# Mutating a minibinder against a DUF1801 protein

The target is a DUF1801 domain-containing protein from Pedobacter.

Target sequence: MKTDFVEIFQTIRAEIQPYAVQGLNATVNSETSYQLFTAKAIATDDNAKDEIFFAGVEIKKDHVSLKFMETKNGDQTSIFHPELLKLLNDKSSLKITELDDLLLEKISVALATTFTHFKHNEWV

Starting binder sequence: SLEEVEAEIERAERLYERLVARIEQLAQALSSASGGSRESRKLFAELIRAQTAYVRVKYRLRRLRRRRRELLEELRN

Predicted complex (target, then binder):
Amino acid sequence: MKTDFVEIFQTIRAEIQPYAVQGLNATVNSETSYQLFTAKAIATDDNAKDEIFFAGVEIKKDHVSLKFMETKNGDQTSIFHPELLKLLNDKSSLKITELDDLLLEKISVALATTFTHFKHNEWV
Amino acid sequence: SLEEVEAEIERAERLYERLVARIEQLAQALSSASGGSRESRKLFAELIRAQTAYVRVKYRLRRLRRRRRELLEELRN
Repeated sequence: MKTDFVEIFQTIRAEIQPYAVQGLNATVNSETSYQLFTAKAIATDDNAKDEIFFAGVEIKKDHVSLKFMETKNGDQTSIFHPELLKLLNDKSSLKITELDDLLLEKISVALATTFTHFKHNEWV
Repeated sequence: SLEEVEAEIERAERLYERLVARIEQLAQALSSASGGSRESRKLFAELIRAQTAYVRVKYRLRRLRRRRRELLEELRN
């Protein structure tokens, strides 16, 4: 069980980092925030080309924030297992104050599932 | 022993490759299924099970590779 926010951040960053060499860029990479977007600009439904947010972790005042990509309509059930959806505060993020191995595994599965979605859409 | 660890790594690497292929097949099948259908929900449940196994194999490989590294260092000392 990890309860130190720097330790929680670094542990989650270590789970996200391997994706940076697979078509994603660390557009934010600091001691308190690590965020990956697609390396390519992708045409979206609104006719803009932009980099798509994959996932990120950030130290906040009273928790560690972990965020995943958001679907256009906010329907995360096409990306996430229902058990993880129950943990989400606003459909795409977690507020983390304690990190155990079970939660870390769920986070890793969510990252792998999100990456499969990105790969399938050819965004990576 | 080093031989046992290396055999476990080989088995885990083969399982890893099968899971990668299975996940790709499931992702392809999901793209062909009607969103929200019973088939789509069934395929997504299968995808999550495969992703869970994939993550567990990755953790197992990390532990085994760490163990192999430790054994090799012991042989050098």

Every structure and outcome here reflects a computed view of the interface, not a laboratory measurement.

## Candidate 1: R56E

Imagine a binder that differs from the starting design, our first reference, only by R56E. How would its affinity compare?

Prediction: Much lower affinity. R56, on the binder's second helix, lies against target E105 and forms a salt bridge with it. Glutamate probably turns that attraction into repulsion, and no reliable binding pose emerges.

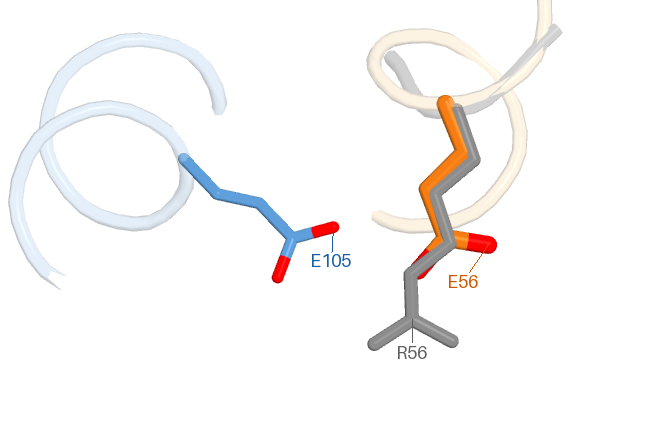
R56E beside target E105, with the old side chain gray, the new one orange and target residues blue. In every panel, a dashed line is a polar contact in that particular model; the description keeps to bonds found in a majority of the models.

## Candidate 2: A33V and Y59F

Do A33V and Y59F together help or hurt?

Prediction: They help, and this candidate becomes the reference. Binder position 33, in a loop, has no lasting target contact before or after. Binder Y59 hydrogen-bonds to target E15 and S108, whereas F59, lacking the hydroxyl, rests against L104, E105 and S108.

The binder also shifts, moving its F44 from target S78, I79 and F80 to T116, H117 and H120. Phenylalanine may favor this seating, but neither mutation is tested alone.

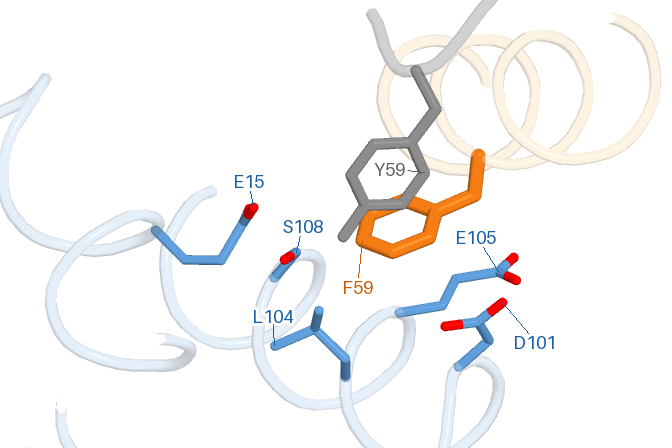
Y59F with target E15, D101, L104, E105 and S108.

## Candidate 3: Q51L and T52A

What affinity change is expected from Q51L with T52A?

Prediction: A large decrease. Binder Q51 only grazes target A112 and T116, while binder T52 sits against V109. The candidate has no dependable pose. Leucine may fit poorly, or alanine may sacrifice useful packing.

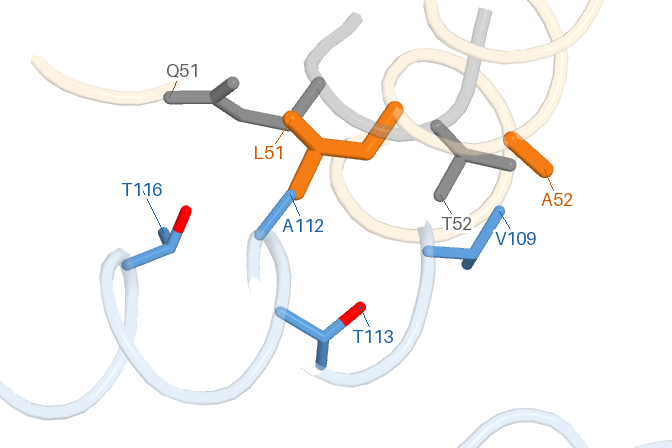
Q51L and T52A with target V109, A112, T113 and T116.

## Candidate 4: L30Y and I48T

Suppose the reference acquires L30Y and I48T. How would affinity compare?

Prediction: Far lower, with no convincing pose. L30, on the binder's first helix, skims target H120, and I48, on the second, packs against target T113 and T116. Either tyrosine's bulk or threonine's smaller, more polar side chain could be responsible.

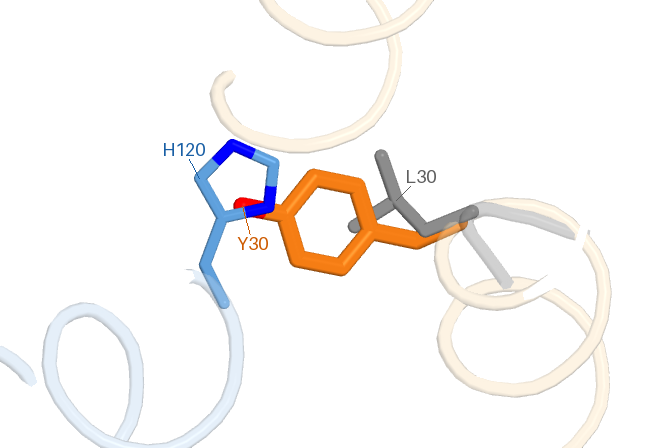
L30Y with target H120.

## Candidate 5: F44W

Does F44W help or hurt?

Prediction: It hurts badly. Tryptophan meets the same target residues as phenylalanine: T116, H117 and H120. Elsewhere, binder Q51 gains packing against target A112, but binder I48 loses T116 and binder R63 loses its salt bridge to E105. The larger ring seems to disturb contacts along the helix.

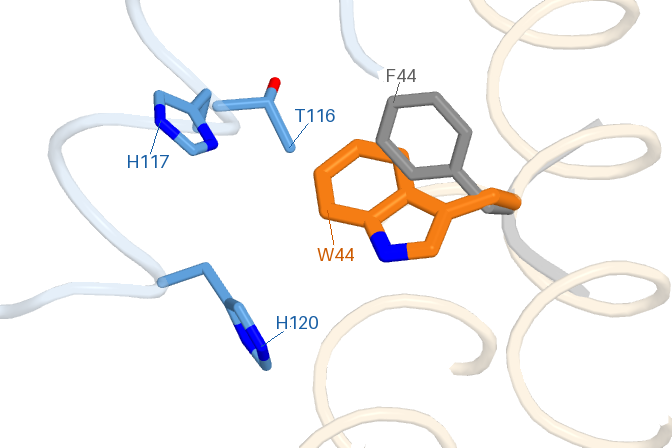
F44W with target T116, H117 and H120.

## Candidate 6: R62K

What is the expected affinity change for R62K?

Prediction: A decrease. Binder R62 forms a salt bridge with target E15, while lysine, though also positive, finds no steady partner. Arginine's longer reach and broader charged group probably matter.

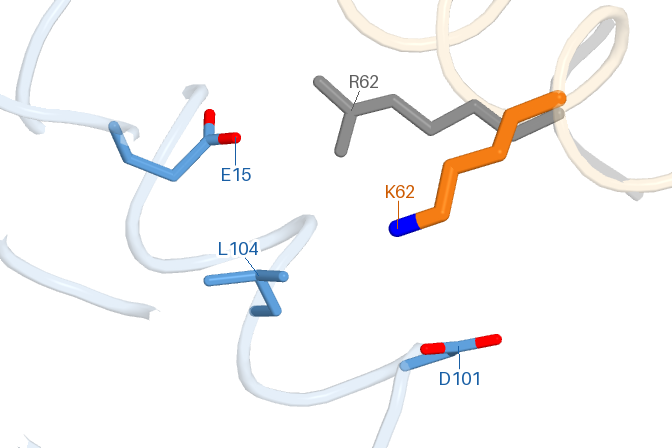
R62K with target E15, D101 and L104.

## Candidate 7: L30S and R62P

Picture the reference with L30S and R62P. Where would its affinity stand?

Prediction: Far below the reference, with no trustworthy pose. The mutations replace binder L30, which brushes target H120, and binder R62, which pairs with E15. Proline cannot make that salt bridge and tends to break helices, although serine may contribute too.

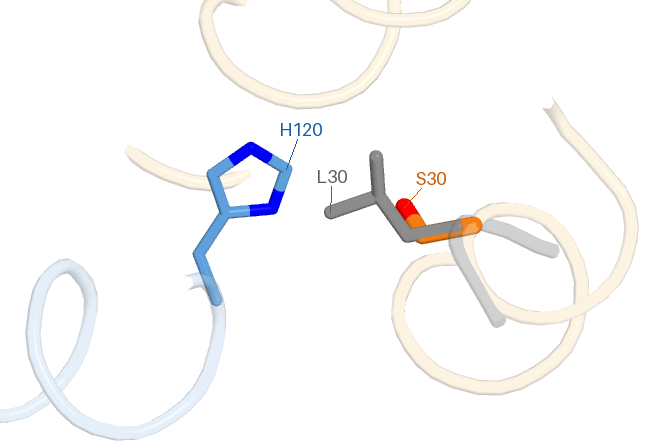
L30S with target H120.

## Candidate 8: R62H

Is R62H a help or a hindrance?

Prediction: A severe hindrance, leaving the binder's placement uncertain. Histidine is shorter than arginine and mostly neutral, so it likely cannot sustain the salt bridge to target E15. That fits the milder loss with lysine, which keeps the charge.

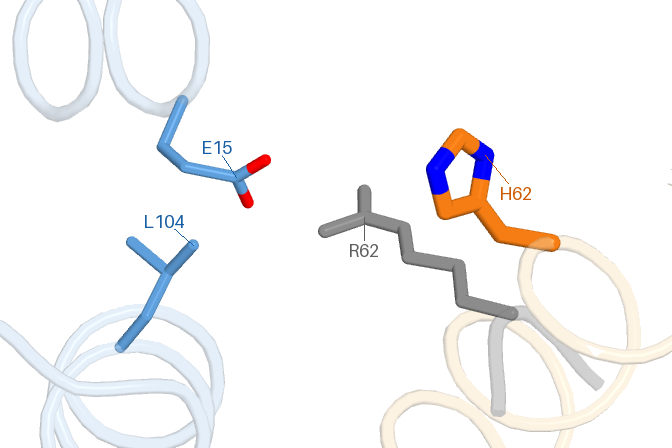
R62H with target E15 and L104.

## Candidate 9: I48L and Q51D

How is affinity expected to change with I48L and Q51D?

Prediction: It falls steeply, and no clear pose emerges. Leucine reshapes the side chain lying against target T113 and T116, while aspartate brings charge near target A112. Poorer fit or the cost of burying a charge could each explain the loss.

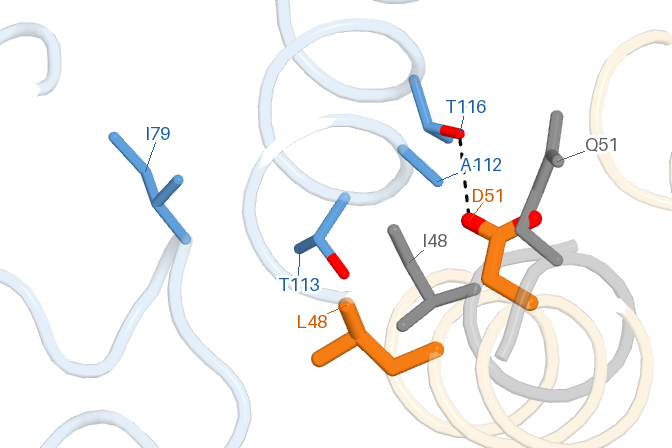
I48L and Q51D with target I79, A112, T113 and T116.

## Candidate 10: S40D

Imagine changing the reference only by S40D. How would affinity compare?

Prediction: Much higher, making this the new reference. S40, early in the binder's second helix, hardly reaches target H120, but aspartate hydrogen-bonds to it. The longer side chain and its carboxylate plausibly suit histidine and anchor this end of the helix.

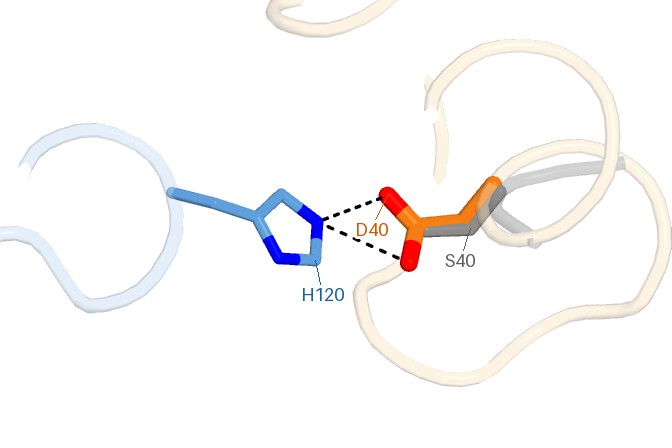
S40D with target H120.

## Candidate 11: Q51V

Does Q51V help or hurt?

Prediction: It helps, and is carried forward. Glutamine's glancing contact with target T116 gives way to valine packing against target A112. A compact hydrophobic side chain seems to match alanine's small nonpolar surface. The earlier leucine and aspartate came with other mutations, so they offer no clean comparison.

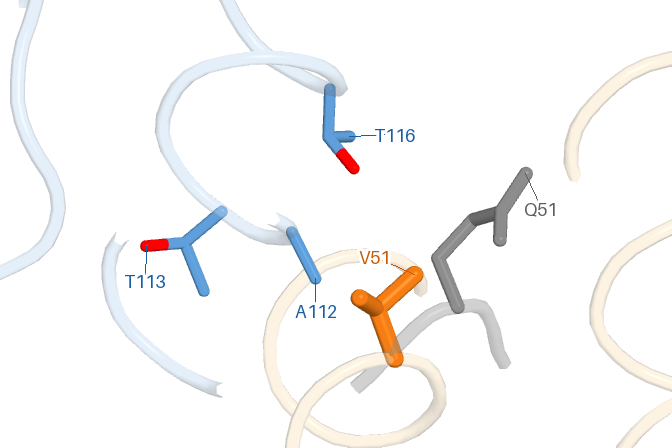
Q51V with target A112, T113 and T116.

## Candidate 12: D40Y

What affinity change should we expect from D40Y?

Prediction: A large decrease. Tyrosine trades the hydrogen bond with target H120 for one to the backbone of target S78. The binder shifts, and its F44 leaves target T116, H117 and H120 for I79, F80 and T113. The new bond apparently cannot make up for the lost arrangement.

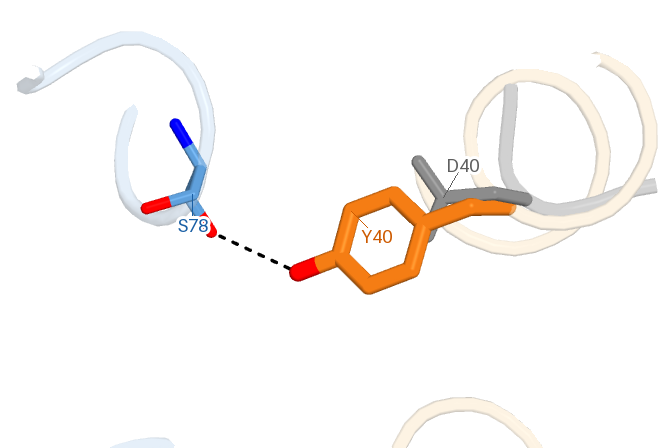
D40Y with target S78.

## Candidate 13: R66L

Consider a binder differing from the reference only by R66L. How would its affinity compare?

Prediction: Roughly unchanged, so the reference keeps R66. Leucine gives up the salt bridge to target D101 and makes no steady contact. However, binder R63 now pairs with D101, which may compensate.

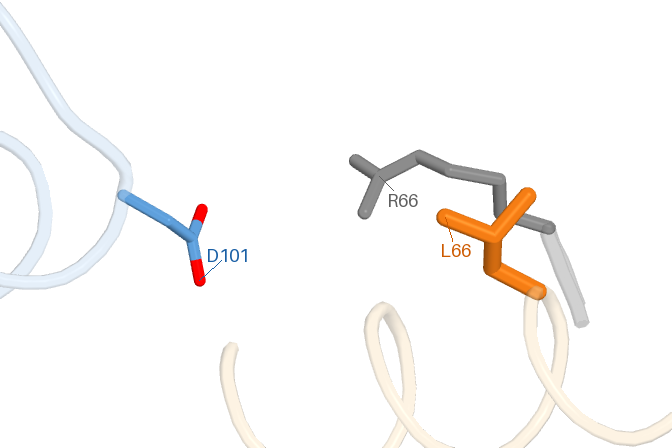
R66L with target D101.

## Candidate 14: D40H

Would D40H help or hurt?

Prediction: It hurts. The hydrogen bond to target H120 dwindles to a faint touch, suggesting that aspartate's carboxylate is the better partner.

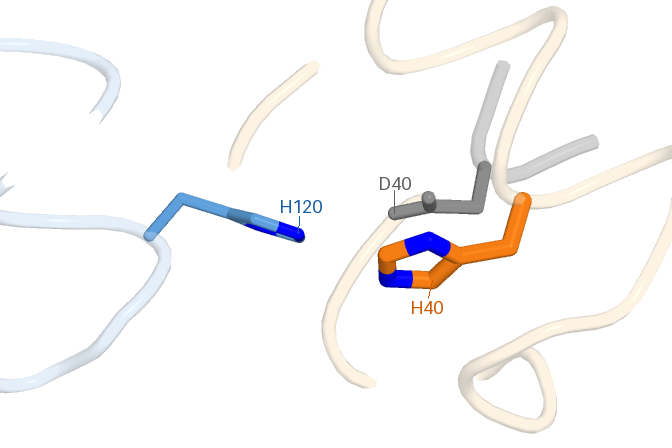
D40H with target H120.

## Candidate 15: F59R

What is the expected effect of F59R on affinity?

Prediction: A sharp drop. Arginine only skims target L104, E105 and S108, where phenylalanine packs. The pose moves: binder V51 gains target V109, but binder D40 loses its bond to H120 and binder F44 loses T116 and H117. A flexible, charged side chain seems unable to seat the helix as the ring does.

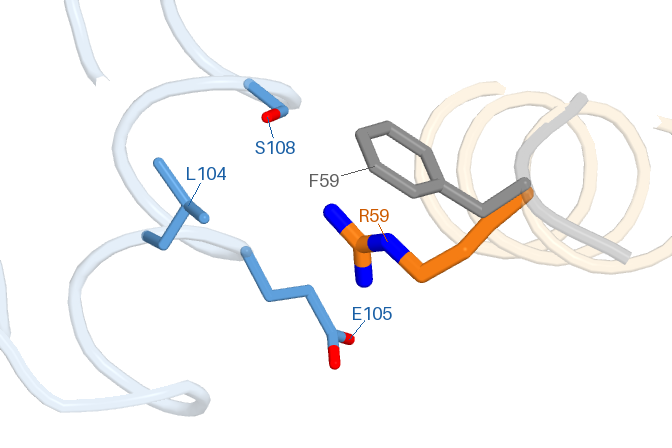
F59R with target L104, E105 and S108.

## Candidate 16: F44K and I48T

Suppose F44K and I48T arrive together. How would affinity compare with the reference?

Prediction: Much lower, with no reliable pose. Binder F44 and I48 together cover target T113, T116, H117 and H120. More polar replacements probably undermine that packing, though their separate effects are unknown.

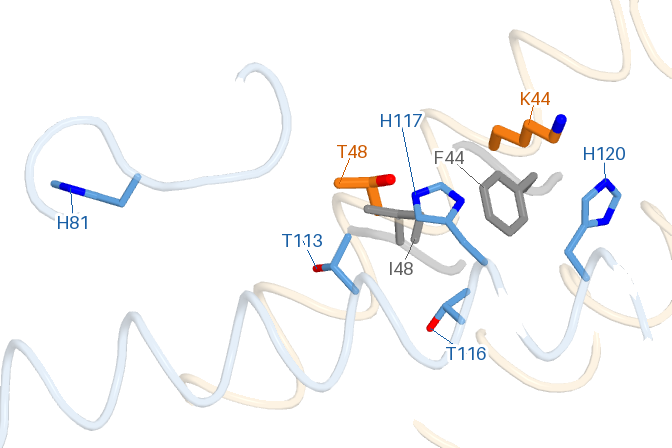
F44K and I48T with target H81, T113, T116, H117 and H120.

## Candidate 17: R63N

Does R63N help or hurt?

Prediction: It hurts greatly. Binder R63 forms a salt bridge with target E105. Asparagine makes no lasting contact, presumably because it is short and uncharged.

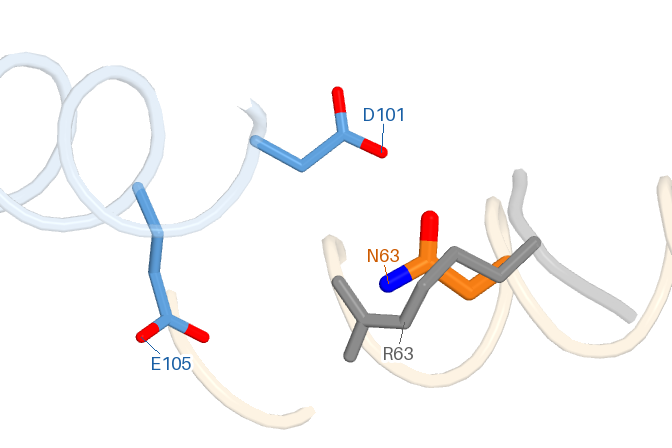
R63N with target D101 and E105.

## What this target wants from a binder

The best design is candidate 11, which carries A33V, S40D, Q51V and Y59F. It is predicted to bind far better than the start, with a confidently modelled interface.

Final binder sequence: SLEEVEAEIERAERLYERLVARIEQLAQALSSVSGGSREDRKLFAELIRAVTAYVRVKFRLRRLRRRRRELLEELRN

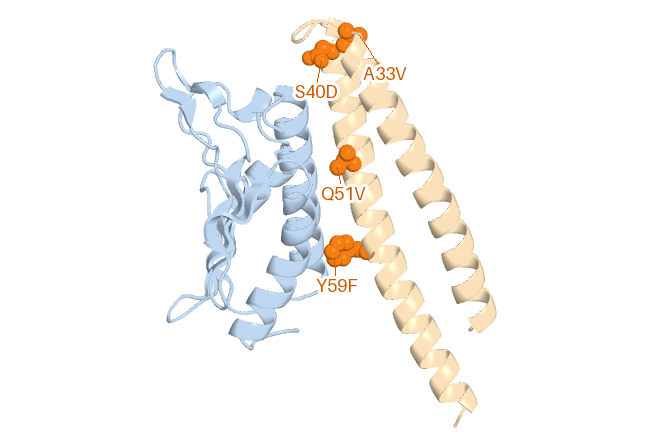
The final complex, with the target pale blue, the binder pale orange and side chains that differ from the start as orange spheres.

The predictions favor an interface carried by the binder's second helix. At one end, aspartate at 40 hydrogen-bonds to target H120 and outperforms serine, histidine and tyrosine.

Along the middle, they favor mostly nonpolar side chains of fitting size: phenylalanine at 44 against target T116, H117 and H120, valine at 51 against A112, and phenylalanine at 59 against L104, E105 and S108. Binder I48 and T52 look worth keeping, though they change only in paired mutations. Binder L47 and V55 also pack here but are untested.

Toward the other end, the predictions favor arginines facing acidic residues. In the final model, binder R56, R62 and R63 pair with target E83, E15 and E105, respectively. Binder R66, which pairs with D101, appears more dispensable.

The modelled losses argue against tryptophan at 44, arginine at 59, charge reversal at 56 and shorter side chains at 62 or 63, including even the positively charged lysine at 62.